An arginine stands at the head of a glycine-containing loop on the target, a bacterial Dabb family protein. Beside it, strands rich in valine and isoleucine and a helical stretch of mixed polarity make up the rest of the site.

Target sequence: MTVRHIVLVKVRAEVAESEVSSAMAELGALVGEIPGLLSFVWGRNDSPEEAGKSHTHGFIMEFTDEASRDAYLPDPRHQKAAQGLRAIREAVGGVTIVDFSA

Starting minibinder, 64 residues: MEVEVTVPGRPDQTALARYDPEEKLLYLTDNYGNEWTEEVKKDSPMTEAELRKYGEIALYEFLA

Folding the sequences together gives this model.
């Protein structure tokens, strides 16, 4: 089984989609750099079922196992790559994380 | 005042959190040496309970 690391963020309303795309590309570049990080996908929340969206965007990372996911979280390469997204998301309360094995 | 925080599911990663009400900044340092800040718009000093709450949220969001 692999681990899905699902992250939902609320990007500030004034931020252009090109800035979001650039921030997500920095995270996506970690695939092949961080051991056990298998894939990265991201997208805008385009759900038709919610009128007032609490999260505007999300991404999914897939890891070989829990140990790889656990090592990724504090990894300096991850932390450097995440700076762009941290700069554009809402502070405190703008992130929801769901992890599961499947 | 500093507090040590963790998040559920990650007992191996802790952070020390402190808040400066003049700057309105929460300062964090984790046990791996990462340092960062989060803006918290609060006009008064934090209680210990508030600092623990915001510190835990900040660490949770940092792990994304």
């Amino acid at each position: 089984m692999t681990v899905r690391h699902i992250v939902l963020v609320k990007v500030r309303a004034e931020v252009a989609e090109s800035e979001v795309s650039s921030a997500m590309a920095e995270l996506g570049a970690l695939v092949g750099e961080i051991p056990g990080l298998l894939s990265f996908v991201w997208g805008r929340n385009d759900s038709p079922e919610e009128a007032g969206k609490s999260h505007t965007h999300g991404f999914i990372m897939e890891f070989t196992d829990e140990a790889s996911r656990d090592a990724y979280l504090p990894d300096p390469r991850h932390q450097k790559a995440a700076q762009g997204l941290r700069a554009i998301r809402e502070a405190v309360g703008g992130v929801t994380i769901v992890d599961f094995s499947a | 005042m500093e507090v040590e925080v963790t998040v559920p599911g990650r007992p191996d990663q802790t952070a020390l959190a402190r808040y400066d009400p003049e700057e309105k900044l929460l300062y964090l340092t984790d046990n791996y040496g990462n340092e960062w800040t989060e803006e918290v718009k609060k006009d008064s000093p934090m209680t210990e309970a508030e600092l623990r709450k915001y510190g835990e949220i900040a660490l949770y969001e940092f792990l994304a």

Every structure and every change in binding described here is computed, not measured.

In the starting design, binder Glu38 and Glu61 form salt bridges with that arginine, target Arg89, while binder Tyr54 and Ile57 cover target Val92. Binder Tyr60 lies along the target strand at Thr96 and Ile97. The binder's helix ends in Phe62 and Leu63, followed by the terminal Ala64, which reaches target Val7. From the binder's loops, Arg10 meets target Asp70 and Leu73, and Tyr32 meets target Pro74. Each step mutates the current lead, the best design so far, and is compared with it.

## Step 1: positions 61 and 62

The predicted outcome of Glu61 to Asp and Phe62 to His for engagement of the target is a large improvement. The shorter Asp61 keeps the salt bridge to target Arg89 and the hydrogen bond to the Gly93 backbone, but releases Val92 and Gly94. His62 replaces the phenyl ring's contact with target Gln79 and Arg86 by a hydrogen bond to Gln79, plausibly a better match for these polar neighbours. Binder Trp36 now rests against target Arg86. Neither mutation can be credited alone, and both are carried forward.

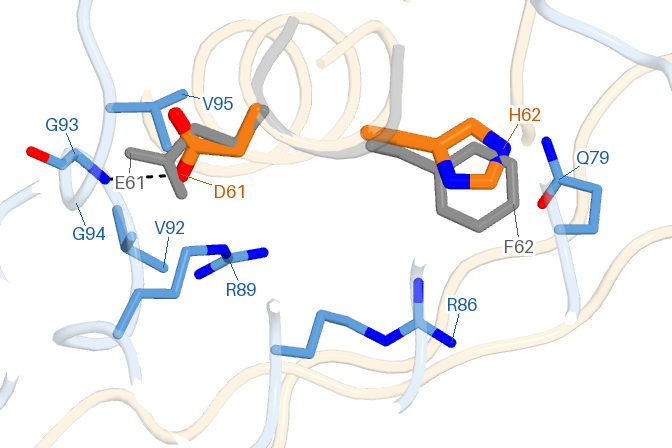
Binder Glu61 to Asp and Phe62 to His, with old side chains gray, new ones orange, and target residues including Gln79, Arg86, Arg89 and Gly93 blue. Only one of the repeated predictions is pictured each time, with dashes for its possible hydrogen bonds; some don't hold up in repeat predictions, and the text doesn't count them.

## Step 2: positions 32 and 38

It would seem that Tyr32 to Leu with Glu38 to Asp leaves predicted affinity much lower. Leu32 still touches target Pro74. On the binder's fourth strand, Asp38 retains the salt bridge to target Arg89 but loses the hydrogen bond to the Val92 backbone. Shorter reach at 38 or the missing ring at 32 could be responsible, and the lead stays as it is.

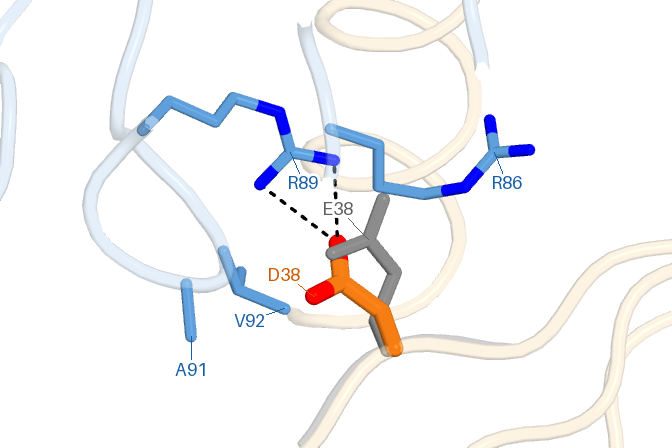
Binder Glu38 to Asp beside target Arg86, Arg89, Ala91 and Val92.

## Step 3: positions 32 and 60

Tyr32 to Gln with Tyr60 to Leu is expected to make a far looser binder than the current lead. The variant cannot be placed reliably, so its contacts are unknown. In the lead, Tyr32 covers target Pro74, while Tyr60 spans target Val95 to Ile97 and hydrogen-bonds to the Ile97 backbone. Leucine stays hydrophobic but offers neither a broad ring nor a hydroxyl, which may contribute to the loss.

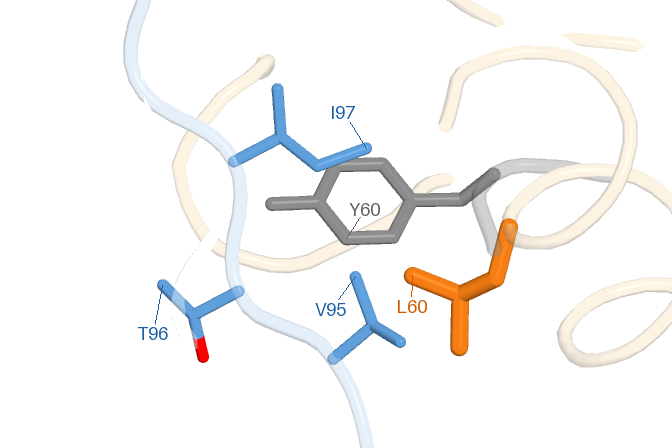
Binder Tyr60 to Leu beside target Val95, Thr96 and Ile97.

## Step 4: positions 63 and 64

For Leu63 to Phe with Ala64 to Tyr, the computed call is much worse, and no dependable arrangement emerges. The lead's Leu63 touches target Leu73. Its Ala64 sets a methyl group against target Val7 and Val95, with backbone hydrogen bonds to His5 and Tyr72. Aromatic side chains may be too bulky for this end of the binder to seat.

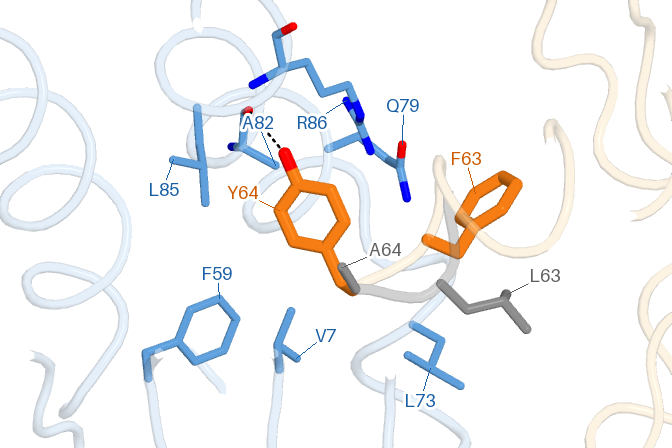
Binder Leu63 to Phe and Ala64 to Tyr among target Val7, Phe59, Leu73 and Leu85.

## Step 5: positions 39 and 62

With Glu39 to Leu and His62 to Gln, modelled binding is essentially unaffected. Either side chain at strand position 39 only grazes target Ala91 and Val92. Gln62 keeps the hydrogen bond to target Gln79 and adds another to Arg86. Position 62 appears to accept a different polar residue, though the added bond brings the pair no evident gain. Neither mutation is kept.

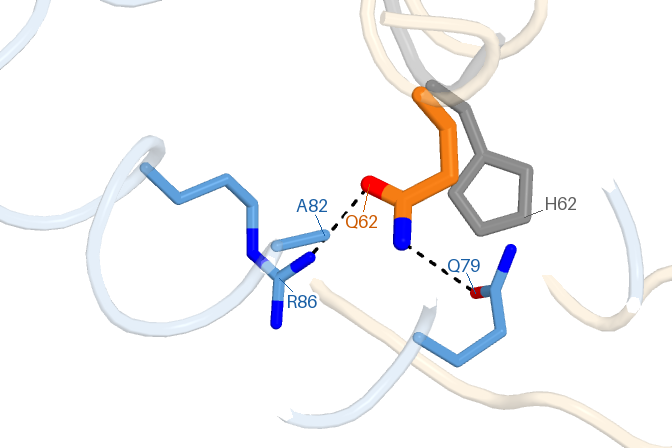
Binder His62 to Gln near target Gln79, Ala82 and Arg86.

## Step 6: positions 60 and 62

Against the current lead, Tyr60 to Asp with His62 to Phe is predicted to give a much poorer binder. Asp60 only brushes target Ile97, as might be expected of a short, charged group facing a largely nonpolar strand. Phe62 returns to target Gln79 and Arg86 without histidine's hydrogen bond to Gln79, and binder Trp36 leaves Arg86. Either mutation could contribute.

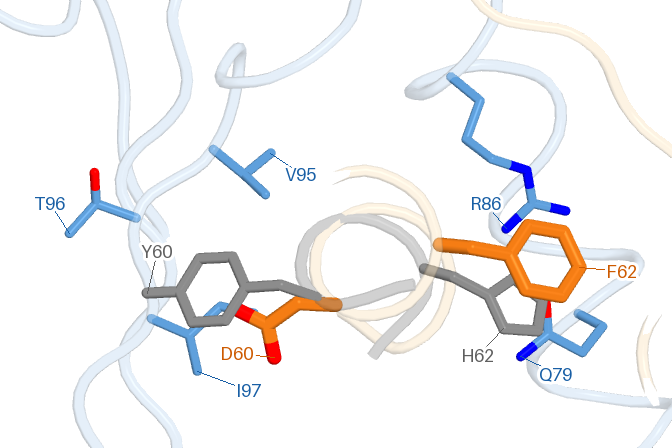
Binder Tyr60 to Asp and His62 to Phe with target Gln79, Arg86 and Val95 to Ile97.

## Step 7: positions 38 and 57

The computed outcome of Glu38 to Gln with Ile57 to Met is a large loss of engagement. The variant's position on the target is uncertain. In the lead, both residues touch target Val92, and Glu38 pairs with Arg89. Glutamine cannot supply that charge, and methionine changes the shape of the helix face, but the effects cannot be separated.

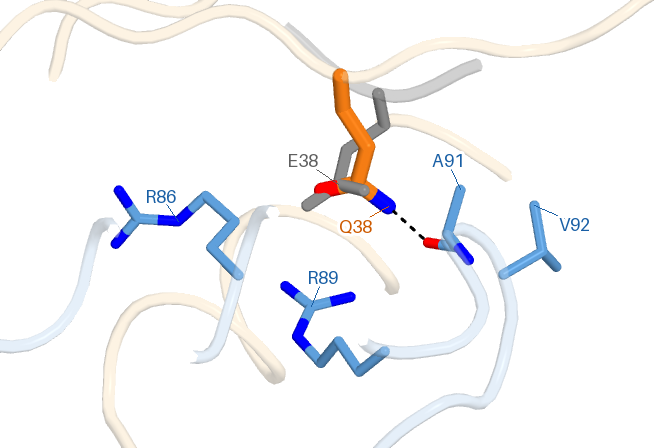
Binder Glu38 to Gln near target Arg86, Arg89, Ala91 and Val92.

## Step 8: positions 63 and 64

Leu63 to Lys with Ala64 to Leu would seem to leave modelled affinity far lower. There is no trustworthy complex to inspect. Lysine brings charge to a position facing target Leu73, and leucine adds branched bulk where alanine meets target Val7 and Val95. Crowding at the binder's terminus would fit both this result and step 4.

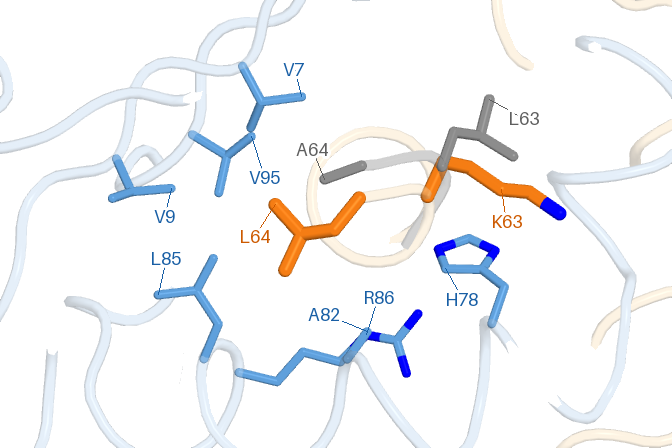
Binder Leu63 to Lys and Ala64 to Leu among target Val7, His78, Leu85 and Val95.

## Step 9: positions 34 and 63

Asn34 to Trp with Leu63 to Arg is predicted to make a tighter binder than the current lead. On the fourth strand, Asn34 touches only target Gln79, whereas the larger indole also covers Pro76 and hydrogen-bonds to the Pro74 backbone. Arg63 keeps contact with target Leu73, presumably through its aliphatic stem, and its backbone bonds to His5. Binder Gln13 also reaches target Leu73, while binder His62 loses its bond to target Gln79. An aromatic face against proline is a plausible source of the gain, though it is not isolated. Both mutations join the lead.

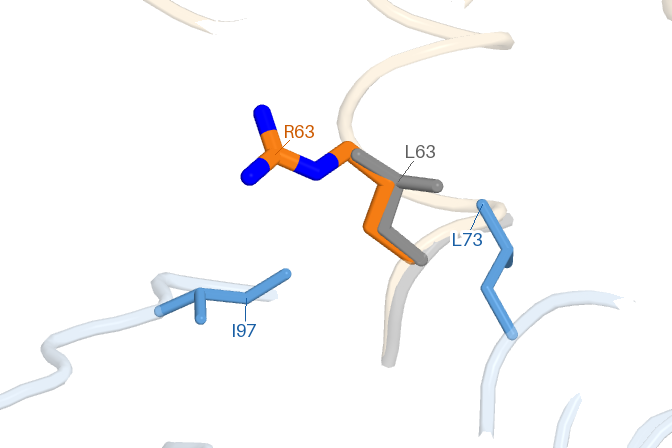
Binder Leu63 to Arg beside target Leu73 and Ile97.

## Step 10: positions 28 and 61

For Leu28 to Val with Asp61 to Glu, the predicted call is much worse. Position 28, on the third strand, has no lasting target contact in either form. Glu61 gains a salt bridge to target Arg89 and bonds to the Gly94 and Val95 backbone, yet binder Tyr60 and Ala64 both lose contact with target Val95. Those new polar contacts may come at the expense of nearby packing, or Val28 may disturb the binder's own fold.

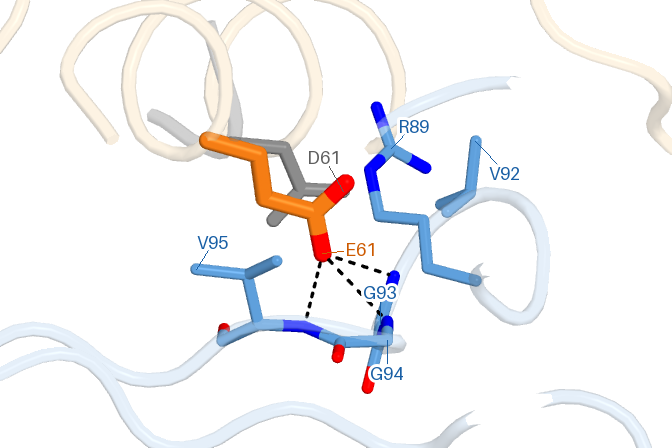
Binder Asp61 to Glu with target Arg89 and Val92 to Val95.

## Step 11: positions 61 and 62

With Asp61 to Ile and His62 to Thr, computed binding suffers badly, and the variant finds no reliable placement. The lead's Asp61 hydrogen-bonds to the backbone of target Gly93, which an isoleucine side chain cannot do. His62 has only glancing contacts in this lead, so suspicion falls more on position 61. Both new residues are also beta-branched and could weaken the helix.

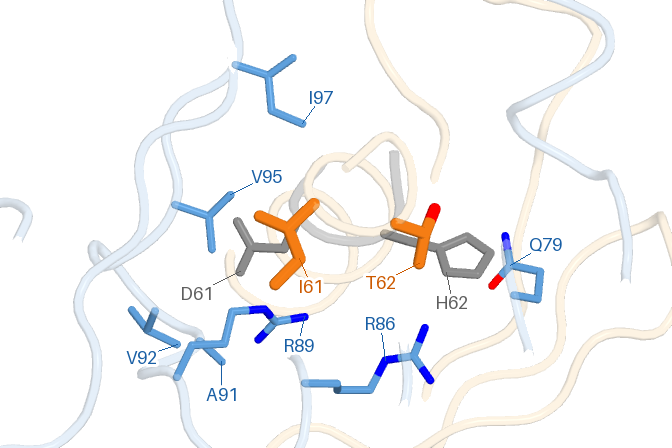
Binder Asp61 to Ile and His62 to Thr near target Gln79, Arg86, Arg89 and Val95.

## Step 12: positions 63 and 64

Against the current lead, Arg63 to Phe with Ala64 to Gln is predicted to leave a far poorer binder. Phe63 still meets target Leu73, and Gln64 still meets target Val7 and Tyr72. However, both positions lose their backbone bonds to target His5, and position 64 leaves Val95. Binder Trp34 also loses its bond to target Pro74. The terminus appears less well seated, despite new bonds from binder His62 to target Gln79 and Arg86.

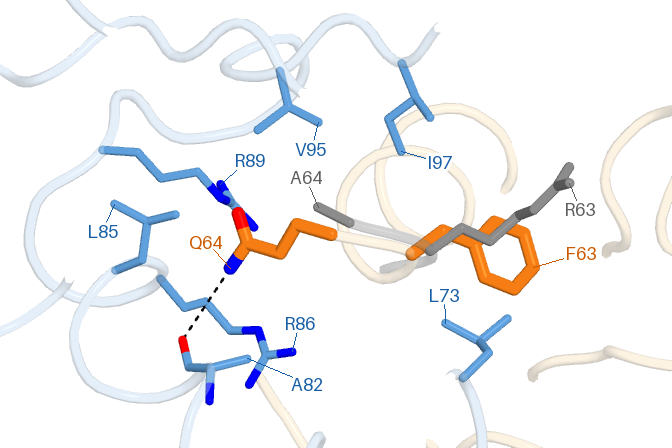
Binder Arg63 to Phe and Ala64 to Gln among target Leu73, Leu85, Val95 and Ile97.

## Step 13: positions 13 and 61

The modelled outcome of Gln13 to Leu with Asp61 to Gln is an improvement in engagement. Leu13, in a loop, gives target Leu73 a fully hydrophobic partner. Gln61 keeps the bond to the target's Gly93 backbone, adds bonds to Ala91 and Gly94, and lies against Arg89. An amide can both donate and accept hydrogen bonds, which may suit this loop better than a carboxylate does. Binder Arg10 also engages target Asp70, while binder Glu38 releases target Val92. Both mutations are carried forward, their separate contributions unknown.

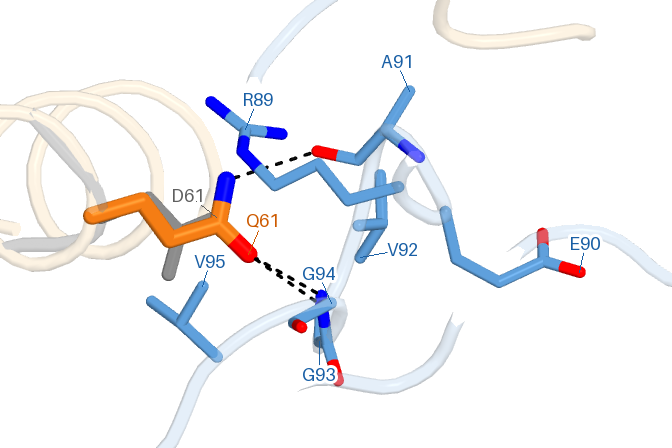
Binder Asp61 to Gln along target Arg89 to Val95.

## Step 14: positions 61 and 63

It would seem that Gln61 to Glu with Arg63 to Leu leaves predicted affinity lower. Leu63 preserves arginine's contacts with target His5 and Leu73. Glu61 forms a salt bridge with target Arg89 and trades the Ala91 backbone bond for one to Val95. As in step 10, binder Tyr60 and Ala64 come away from target Val95, which strengthens the inference that glutamate here unsettles its neighbours.

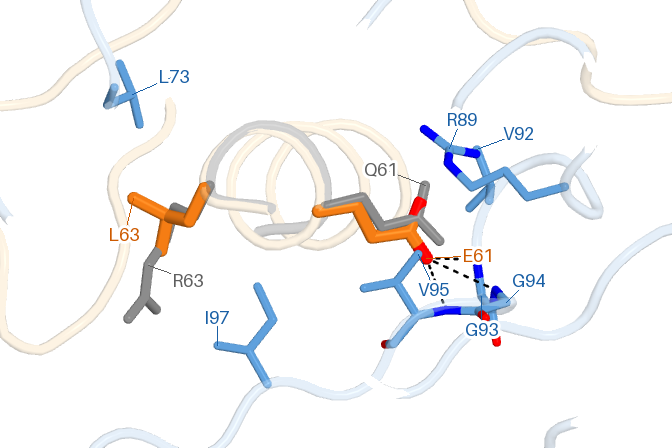
Binder Gln61 to Glu and Arg63 to Leu with target Leu73, Arg89, Gly93 and Val95.

## Step 15: positions 36 and 64

Trp36 to Asp with Ala64 to Phe is expected to make a much looser binder than the current lead. No credible complex results. The lead's Trp36, on the fourth strand, lies against target Arg86. Aspartate could in principle pair with that charge, but gives up the broad ring. Phe64 again enlarges the residue facing target Val7 and Val95, which might alone explain the loss.

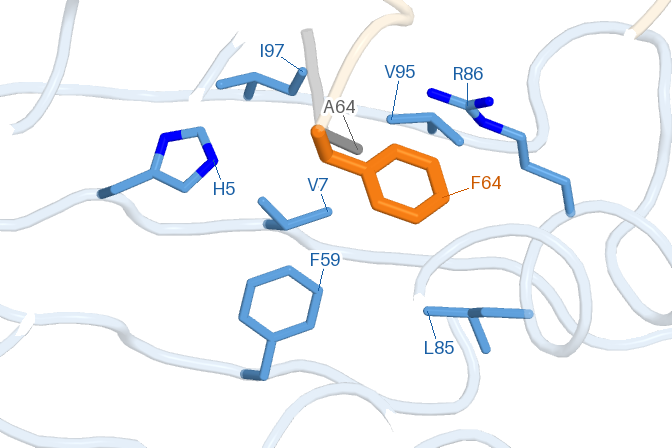
Binder Ala64 to Phe among target His5, Val7, Phe59 and Val95.

## Step 16: positions 36 and 39

For Trp36 to Arg with Glu39 to Ser, the computed call is far worse, with the binding geometry unresolved. Arginine puts a positive charge where the indole meets the positive target Arg86. Glu39 is peripheral, skimming target Ala91 and Val92, and its replacement in step 5 is tolerated. Position 36 is therefore the likelier cause.

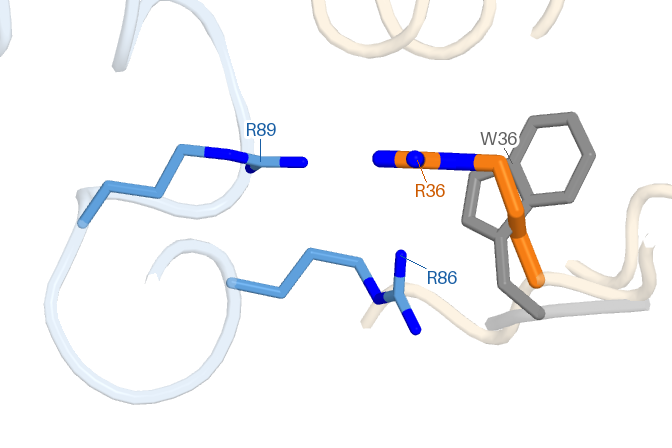
Binder Trp36 to Arg, laid onto the earlier design's pose, beside target Arg86 and Arg89.

## Step 17: positions 34 and 62

With Trp34 to Ile and His62 to Ser, predicted binding suffers. Ile34 still touches target Pro74 and Gln79, but loses Pro76 and the hydrogen bond to the Pro74 backbone. Ser62, like the histidine, makes only faint contact, and binder Arg10 loses its bond to the backbone of target Asp70. The result fits a role for the indole's breadth and NH group.

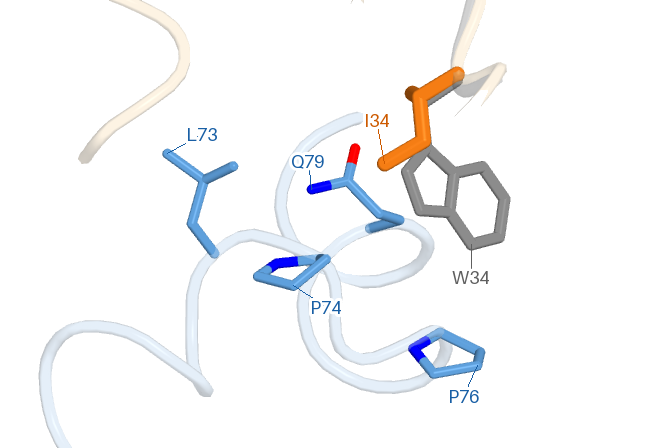
Binder Trp34 to Ile near target Leu73, Pro74, Pro76 and Gln79.

## Step 18: positions 13 and 60

Against the current lead, Leu13 to Arg with Tyr60 to Arg is predicted to give a much poorer binder. Arg13 scarcely reaches target Leu73, and Arg60 retains only a trace of tyrosine's contact with the target strand, at Ile97. Charged groups probably suit neither hydrophobic patch. A new salt bridge from binder Arg63 to target Asp99 does not make up the loss.

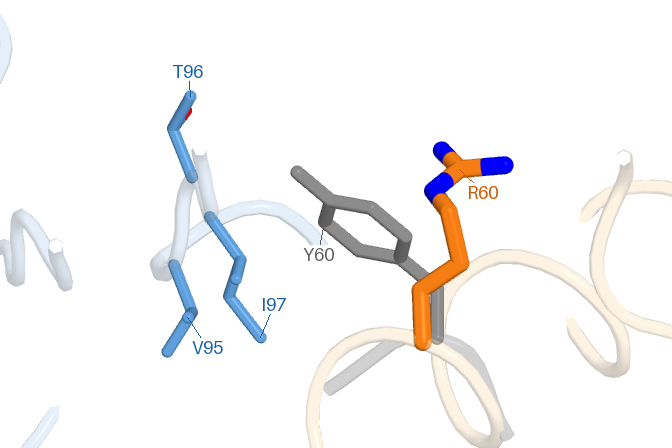
Binder Tyr60 to Arg beside target Val95, Thr96 and Ile97.

## Step 19: positions 32 and 37

The predicted outcome of Tyr32 to Glu with Thr37 to Trp is a large loss of engagement. Glu32 gives up the contact with target Pro74, and binder Arg10 loses its packing and hydrogen bond at target Asp70. Strand position 37 remains marginal to target Arg86 even as tryptophan. Removing the ring from the proline is the simplest explanation, though an effect of Trp37 on the fold is possible.

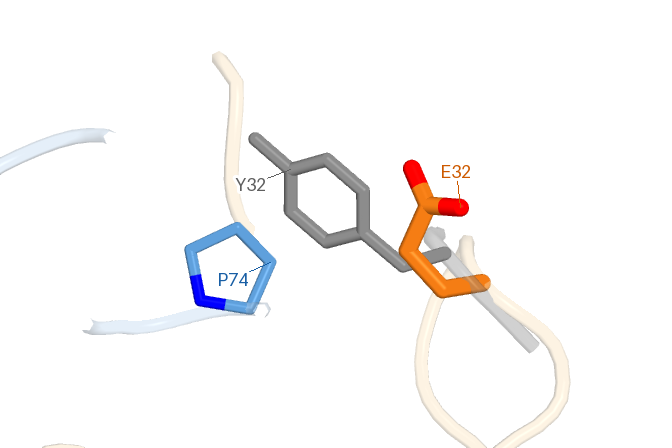
Binder Tyr32 to Glu beside target Pro74.

## What the target wants

The best design overall comes from step 13 and is predicted to bind far better than the start, with a confidently modelled interface. It carries Gln13 to Leu, Asn34 to Trp, Glu61 to Gln, Phe62 to His and Leu63 to Arg.

Final sequence: MEVEVTVPGRPDLTALARYDPEEKLLYLTDNYGWEWTEEVKKDSPMTEAELRKYGEIALYQHRA

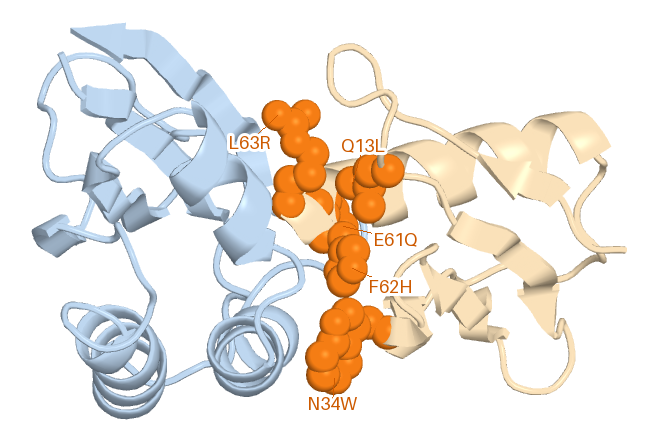
The whole final complex, with the target pale blue, the binder pale orange and side chains that differ from the start as orange spheres.

Because the mutations come in pairs, preferences at single positions are inferences. At the binder's helix end, the predictions favor tyrosine at 60 over target Val95 to Ile97, and glutamine at 61 to bond with the backbone of the target's Ala91 to Gly94 loop. Aspartate also serves at 61, whereas designs with glutamate fare worse despite its salt bridge. Histidine or glutamine suits 62, and arginine at 63 can lie against target Leu73. Position 64 is best left as alanine, close to target His5, Tyr72, Val7 and Val95, since every variant that enlarges it fares far worse.

On the binder's strands and loops, the predictions favor aromatic rings at 32 and 34 for target Pro74 and Pro76, tryptophan at 36 for target Arg86, glutamate at 38 for target Arg89, and leucine at 13 for target Leu73. Binder Arg10 pairs with target Asp70, and binder Tyr54 and Ile57 cover target Val92, though these positions are largely unexplored. The changes to avoid, as modelled, are added bulk at 64, loss of the rings at 32, 34, 36 or 60, a shorter or neutral residue at 38, and a side chain at 61 that cannot hydrogen-bond.